# Design review: a minibinder against XisI

The starting design was a 93-residue minibinder set against helix, strand and loop residues of the XisI protein from Cyanobacteriota. Every structure and binding outcome described here was computed, not measured.

Target sequence: MKTTNQLLDLEKWRETLIKIWQYYAAFPYHYGNMKTYTSVSRDGNHFLLVYKGWEDGRRVYGTIVHAEIRNDKIWIHYDDIENGITGELVDAGVPKDRIVLAFHPLEIRQHTWSPVV

Starting design: QRRRRRRFFALFFPSRKMLEEFREVLSEFLGENGLELPESMTKAEARELYREFLRYIRTIPDPETAARKRRIFLRYIYNNYGYADEFFFDDEV

Predicted complex (target, then binder):
Amino acid sequence: MKTTNQLLDLEKWRETLIKIWQYYAAFPYHYGNMKTYTSVSRDGNHFLLVYKGWEDGRRVYGTIVHAEIRNDKIWIHYDDIENGITGELVDAGVPKDRIVLAFHPLEIRQHTWSPVV
Amino acid sequence: QRRRRRRFFALFFPSRKMLEEFREVLSEFLGENGLELPESMTKAEARELYREFLRYIRTIPDPETAARKRRIFLRYIYNNYGYADEFFFDDEV
Repeated sequence: MKTTNQLLDLEKWRETLIKIWQYYAAFPYHYGNMKTYTSVSRDGNHFLLVYKGWEDGRRVYGTIVHAEIRNDKIWIHYDDIENGITGELVDAGVPKDRIVLAFHPLEIRQHTWSPVV
Repeated sequence: QRRRRRRFFALFFPSRKMLEEFREVLSEFLGENGLELPESMTKAEARELYREFLRYIRTIPDPETAARKRRIFLRYIYNNYGYADEFFFDDEV
């Protein structure tokens, strides 16, 4: 069960994620007629930055970043931003121990962030 | 992986710092009332744009600042139009 303060913190995280994602989506890419955009799930817990475009006559599309708010943490499922998105979350006030890199190999798990109680 | 070739970007997706540098340099160069960059450019158009950029750079008194802005502009052109640095430094440049 979440307290009022925990619910306010989660809503602040949603506002932070939207602001950051929209900043990246606003950058105009010209090569390959590329478009980028932000998508947020109706429940407010999934935040995607996606791209679509063309390279050498072939369709390119995919996910740039996917973050999920779940169990009072932010789970990073995919992150193709130069130098990663995690530092921006920390700089914006998300505690380091609330950020989880969800699809990393075992060697990354041994040497990178882990949840700290 | 298929993305390891990075076919349409020299950089993956630029960091905020790099995006801010792109916007800074382009805003200064193109001016507030200025030119909008097209969705695509021919080679000739890209060379013409670079010559205009060099004229702008000559107005900057600090040579280190001018060199930094030139590097940022060239990264932008590569990232957004696919023209590499050596394209601008052939035998006649």

The binder's Leu19, Phe22, Tyr76 and Asn80, from helices 2 and 4, gathered around target Phe27. Binder Phe13 lay against target Tyr51, Ile64, Asp80 and Ile81, while binder Phe8 and Phe9 met target Met34. Binder Arg16 formed a salt bridge with target Glu88.

## 1. E20G

Binder Glu20, in helix 2, only grazed target Tyr23. According to the prediction, E20G bound worse than its parent, the starting design. No reliable pose emerged; flexible glycine may have destabilized the helix.

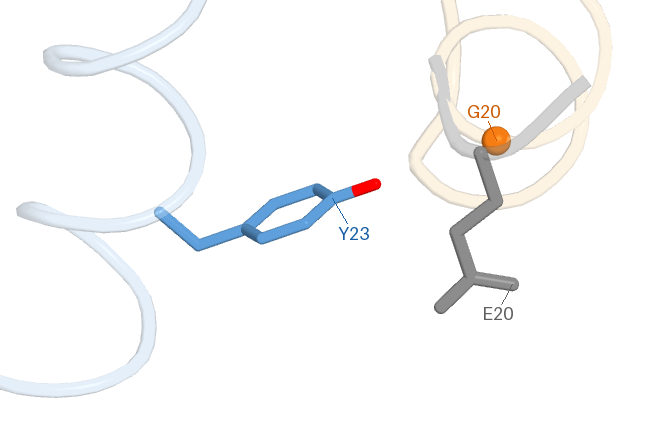
E20G beside target Tyr23, with the old side chain gray, the new residue orange and the target blue. The close-ups each come from a single predicted structure, whose polar contacts are dashed; some don't hold up in repeat predictions, and the text doesn't count them.

## 2. N80V

Binder Asn80, in helix 4, touched target Phe27 and hydrogen-bonded to the backbones of His30 and Tyr31. In silico, affinity improved, and N80V became the parent. In a shifted pose, valine packed against target Phe27 and His30, and its backbone paired with those of His30 and Tyr31. A compact nonpolar group probably suited these rings better than an amide.

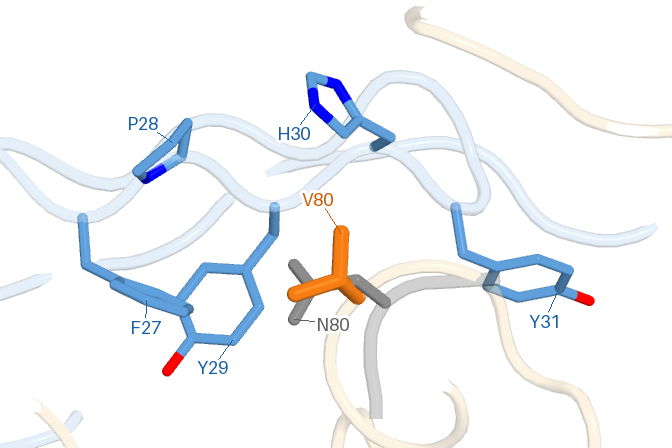
N80V with target Phe27, Pro28, Tyr29, His30 and Tyr31.

## 3. G82P

Binder Gly82, in a loop, brushed target Tyr31. Our model estimated that G82P diminished binding. The pose moved and proline met target His30, but binder Val80 and Tyr81 lost their packing there, apparently a poor exchange.

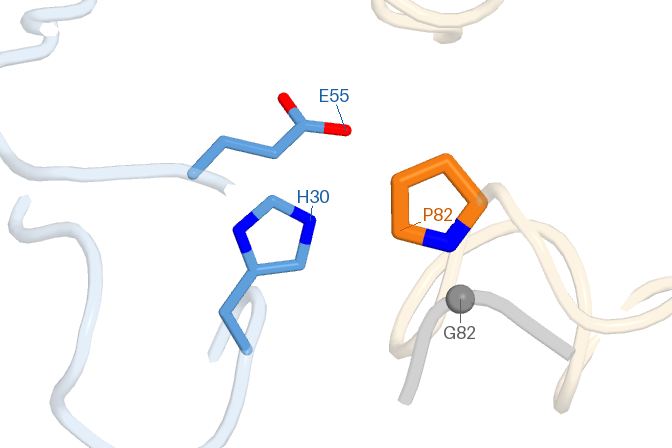
G82P with target His30 and Glu55.

## 4. R5F, F22V and Y81L

Binder Arg5 (helix 1) skimmed target Glu55, while binder Phe22 and Tyr81 rested on target Phe27 and His30, respectively. This mutant was predicted to be a far weaker binder than the parent. None of the new side chains packed firmly, and the shifted binder lost Tyr76's packing and Val80's backbone bonds. Removing two aromatic rings may explain this, though no replacement was isolated.

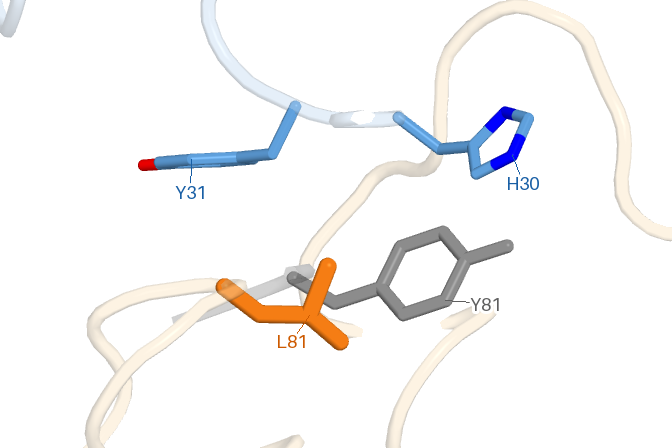
Y81L with target His30 and Tyr31.

## 5. A10Y

Binder Ala10, in a loop, had no consistent target contact. The A10Y mutant was expected to bind about as well as the parent and was not kept. Tyrosine found no lasting partner either, so its ring seemingly added nothing.

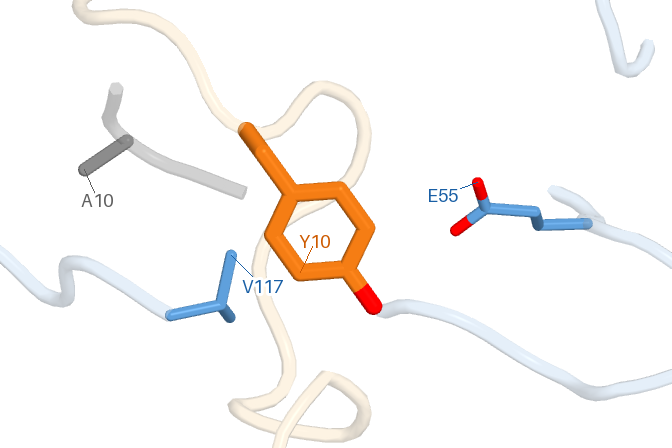
A10Y with target Glu55 and Val117, the parent overlaid on the new pose.

## 6. V80L

Binder Val80 lay against target Phe27 and His30. V80L weakened predicted binding. Leucine kept the backbone bonds but traded target Phe27 for Pro28, and new hydrogen bonds elsewhere did not compensate. The longer side chain probably fitted less well.

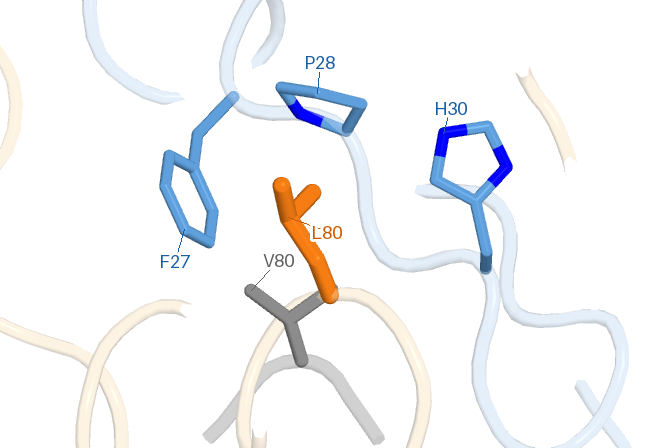
V80L with target Phe27, Pro28 and His30.

## 7. R23Y, N79Q and Y81F

Binder Arg23 and Asn79 lightly touched target Tyr23 and Tyr29, respectively, and binder Tyr81 leaned on target His30. According to the prediction, this mutant bound much like the parent, which stayed. The binder's new tyrosine reached target Phe27, its glutamine still grazed target Tyr29, and its phenylalanine lost steady contact. Gain and loss may have cancelled.

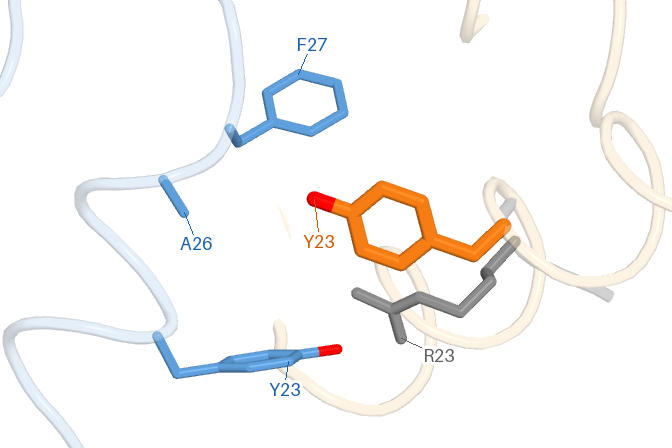
Binder R23Y with target Tyr23, Ala26 and Phe27.

## 8. R7K

Binder Arg7, in helix 1, packed against target Tyr31. In silico, the R7K mutant's affinity was on par with the parent's, and it was not kept. Lysine merely brushed target Glu55, suggesting that arginine's packing had contributed little.

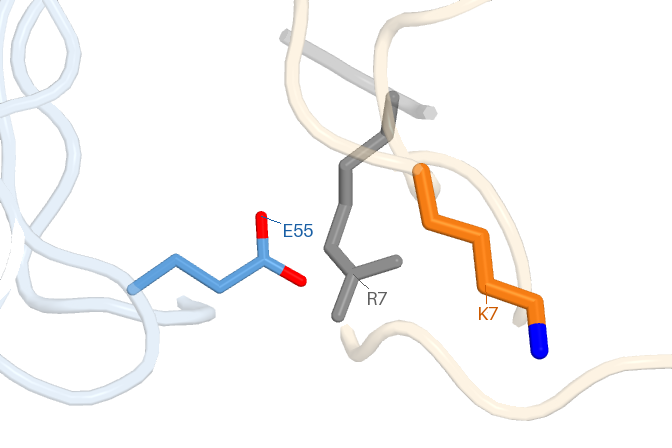
R7K with target Glu55, the parent overlaid on the new pose.

## 9. L19N

Binder Leu19, in helix 2, sat among target Tyr23, Tyr24 and Phe27. Our model estimated that L19N greatly diminished binding. The mutant could not be placed with confidence; a polar amide probably suited this aromatic patch poorly.

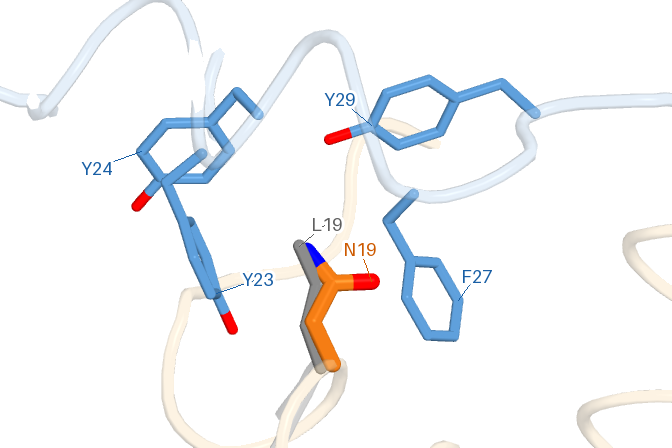
L19N with target Tyr23, Tyr24, Phe27 and Tyr29.

## 10. E39Y

Binder Glu39, in a loop, rested on target His30. The E39Y mutant was computed to be little different in binding, so the parent stayed. Tyrosine kept that packing and added hydrogen bonds to target His30 and Asn33, which perhaps only replaced bonds to water.

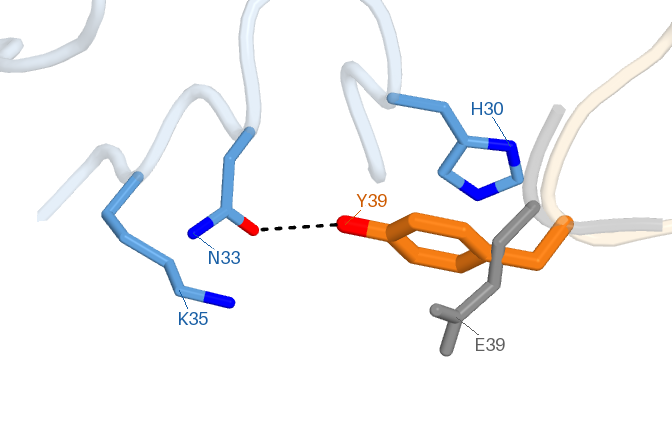
E39Y with target His30, Asn33 and Lys35.

## 11. L19D

Binder Leu19 contacted the rings of target Tyr23, Tyr24 and Phe27. The L19D mutant was expected to bind far less avidly than the parent. It had no dependable pose, plausibly because burying a charge among those rings was costly.

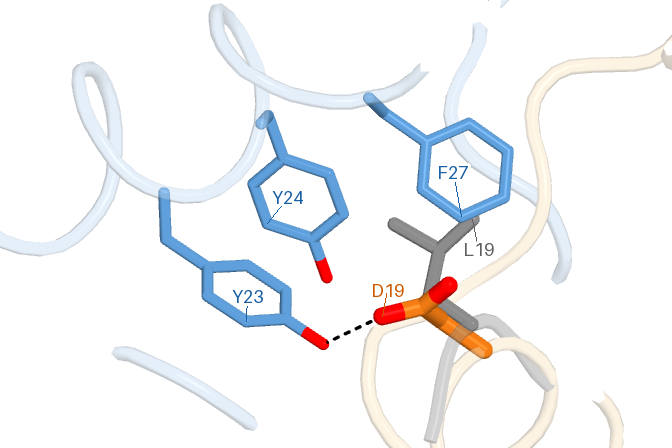
L19D with target Tyr23, Tyr24 and Phe27.

## 12. N79D

Binder Asn79, in helix 4, made glancing contact with target Tyr29. N79D strengthened predicted binding and joined N80V in the parent. Aspartate added a negative charge but touched target Tyr29 just as lightly, so the contacts did not explain the gain.

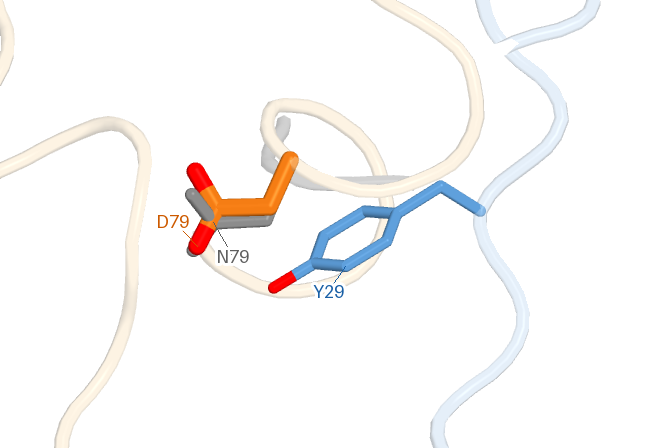
N79D with target Tyr29.

## 13. L19F

In the new parent, binder Leu19 lay against target Tyr24 and Phe27. According to the prediction, L19F bound far worse. Phenylalanine touched both and target Tyr23, while binder Val80 lost target Tyr29. The contacts gave no clear cause, but the larger ring may have fitted awkwardly.

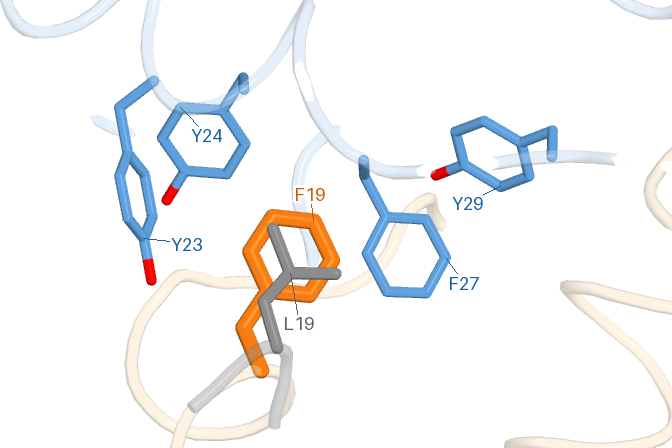
L19F with target Tyr23, Tyr24, Phe27 and Tyr29.

## 14. V80S

Binder Val80 nestled against target Phe27, Tyr29 and His30. In silico, affinity declined sharply with V80S. Serine kept the backbone pairing and hydrogen-bonded to the backbone of target Pro28, but valine's packing vanished. Taken with asparagine and leucine, this suggested a preference for a compact, nonpolar side chain.

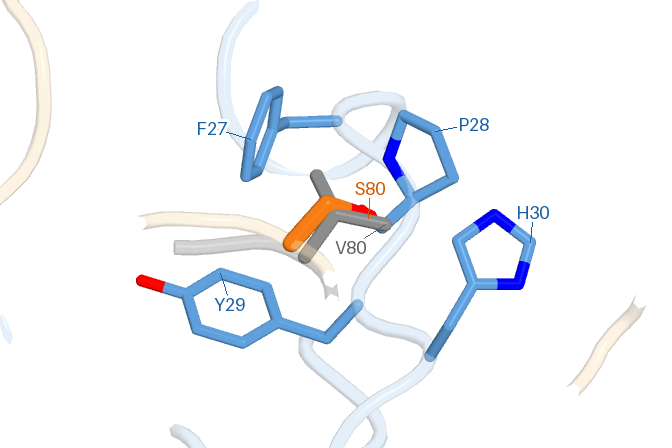
V80S with target Phe27, Pro28, Tyr29 and His30.

## 15. F22K

Binder Phe22, in helix 2, packed against target Phe27. Our model estimated that F22K severely diminished binding. No trustworthy pose resulted. Charged lysine probably could not replace the ring-to-ring contact, which had also faded in the mutant containing F22V.

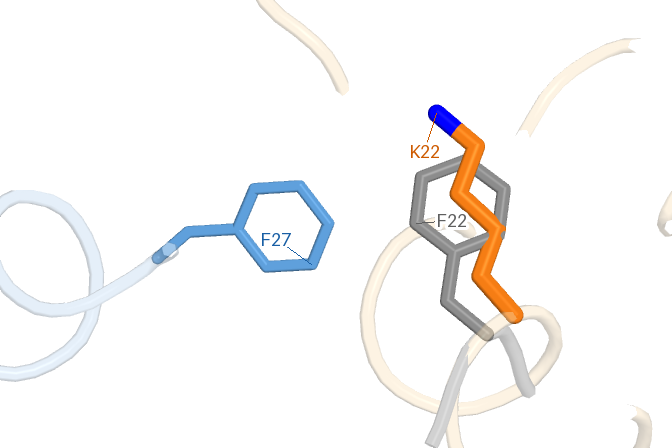
F22K with target Phe27.

## 16. Y76H

Binder Tyr76, in helix 4, also leaned on target Phe27. The Y76H mutant was modelled as a much weaker binder than the parent. Histidine scarcely reached that ring, and the pose shifted, rearranging contacts elsewhere. Its smaller, more polar ring likely covered too little surface.

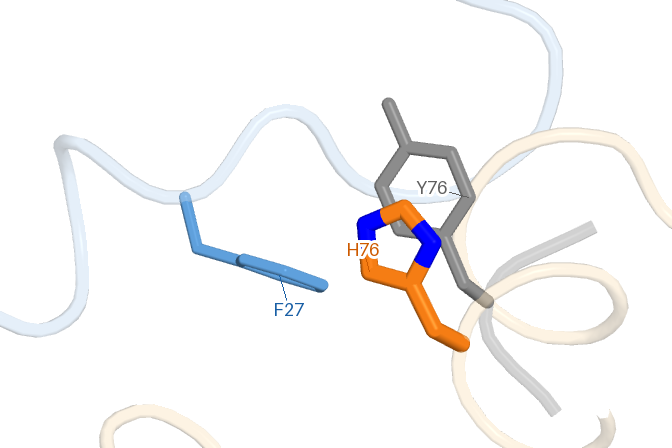
Y76H with target Phe27.

## 17. A10R

Binder Ala10 still lacked a steady target contact. The A10R mutant was expected to bind much less avidly than the parent. Arginine found no partner, binder Phe13 traded target Tyr51 for Tyr24, and binder Val80 lost target Tyr29. Since an earlier parent had tolerated tyrosine, an indirect effect of charge seemed likelier than bulk.

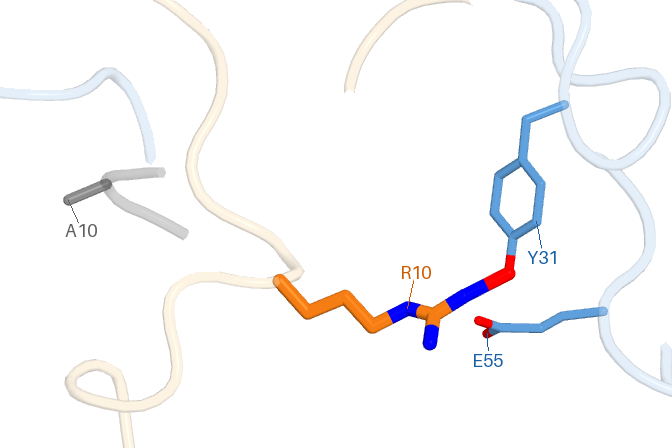
A10R with target Tyr31 and Glu55, the parent overlaid on the new pose.

## 18. F12G, M18T and R23K

Binder Phe12, in a loop, and Met18 and Arg23, in helix 2, had no persistent target contacts. Together, these replacements strengthened predicted binding and were carried forward. Binder Thr18 hydrogen-bonded to target Glu82, glycine grazed target Asp80 and Glu82, and lysine brushed target Tyr23 and Phe27. Binder Ser15, Glu20 and Glu39 also gained hydrogen bonds. These polar contacts may have helped, but no single replacement could be credited.

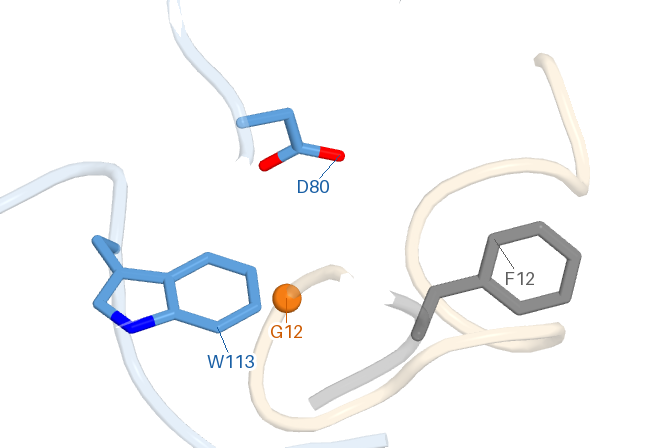
F12G with target Asp80 and Trp113, the previous parent overlaid on the new pose.

## 19. R16K

Binder Arg16, in helix 2, contacted target Tyr23 and Tyr24 and formed a salt bridge with Glu88. According to the prediction, R16K bound worse than the parent. Lysine kept both tyrosine contacts but lost target Glu88, and the pose shifted, costing binder Phe9 its packing. Arginine's reach and forked tip probably mattered beyond its charge.

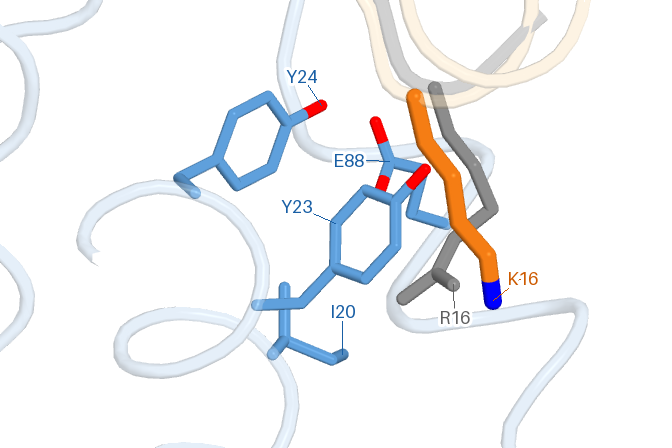
R16K with target Ile20, Tyr23, Tyr24 and Glu88.

## The final design and what XisI wants

The best design was mutant 18, carrying F12G, M18T, R23K, N79D and N80V. It was predicted to bind far better than the start, with a confidently modelled interface.

Final design: QRRRRRRFFALGFPSRKTLEEFKEVLSEFLGENGLELPESMTKAEARELYREFLRYIRTIPDPETAARKRRIFLRYIYDVYGYADEFFFDDEV

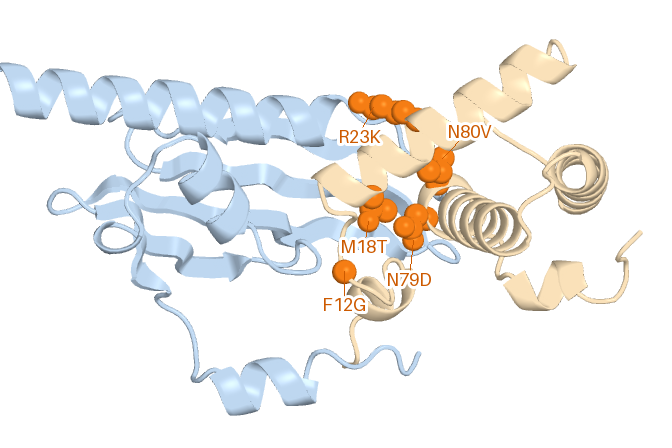
The final complex, with the target pale blue, the binder pale orange and side chains differing from the start as orange spheres.

The predictions favor closely fitted packing around target Phe27: leucine at binder position 19, large aromatic rings at 22 and 76, and compact valine at 80, its backbone paired with target His30 and Tyr31. They also favor binder Arg16 reaching target Glu88, aspartate at binder position 79, and binder Gly12, Thr18 and Lys23 as a set. Binder Phe8, Phe9 and Phe13 supplied further packing, and binder Arg75 a salt bridge to target Glu82, but these were never varied.

On the binder, the predictions argue against polar or bulkier residues at 19, serine or leucine at 80, lysine at 16 or 22, histidine at 76, glycine at 20, proline at 82 and arginine at 10. Above all, they disfavor trading the fit around target Phe27 for extra hydrogen bonds.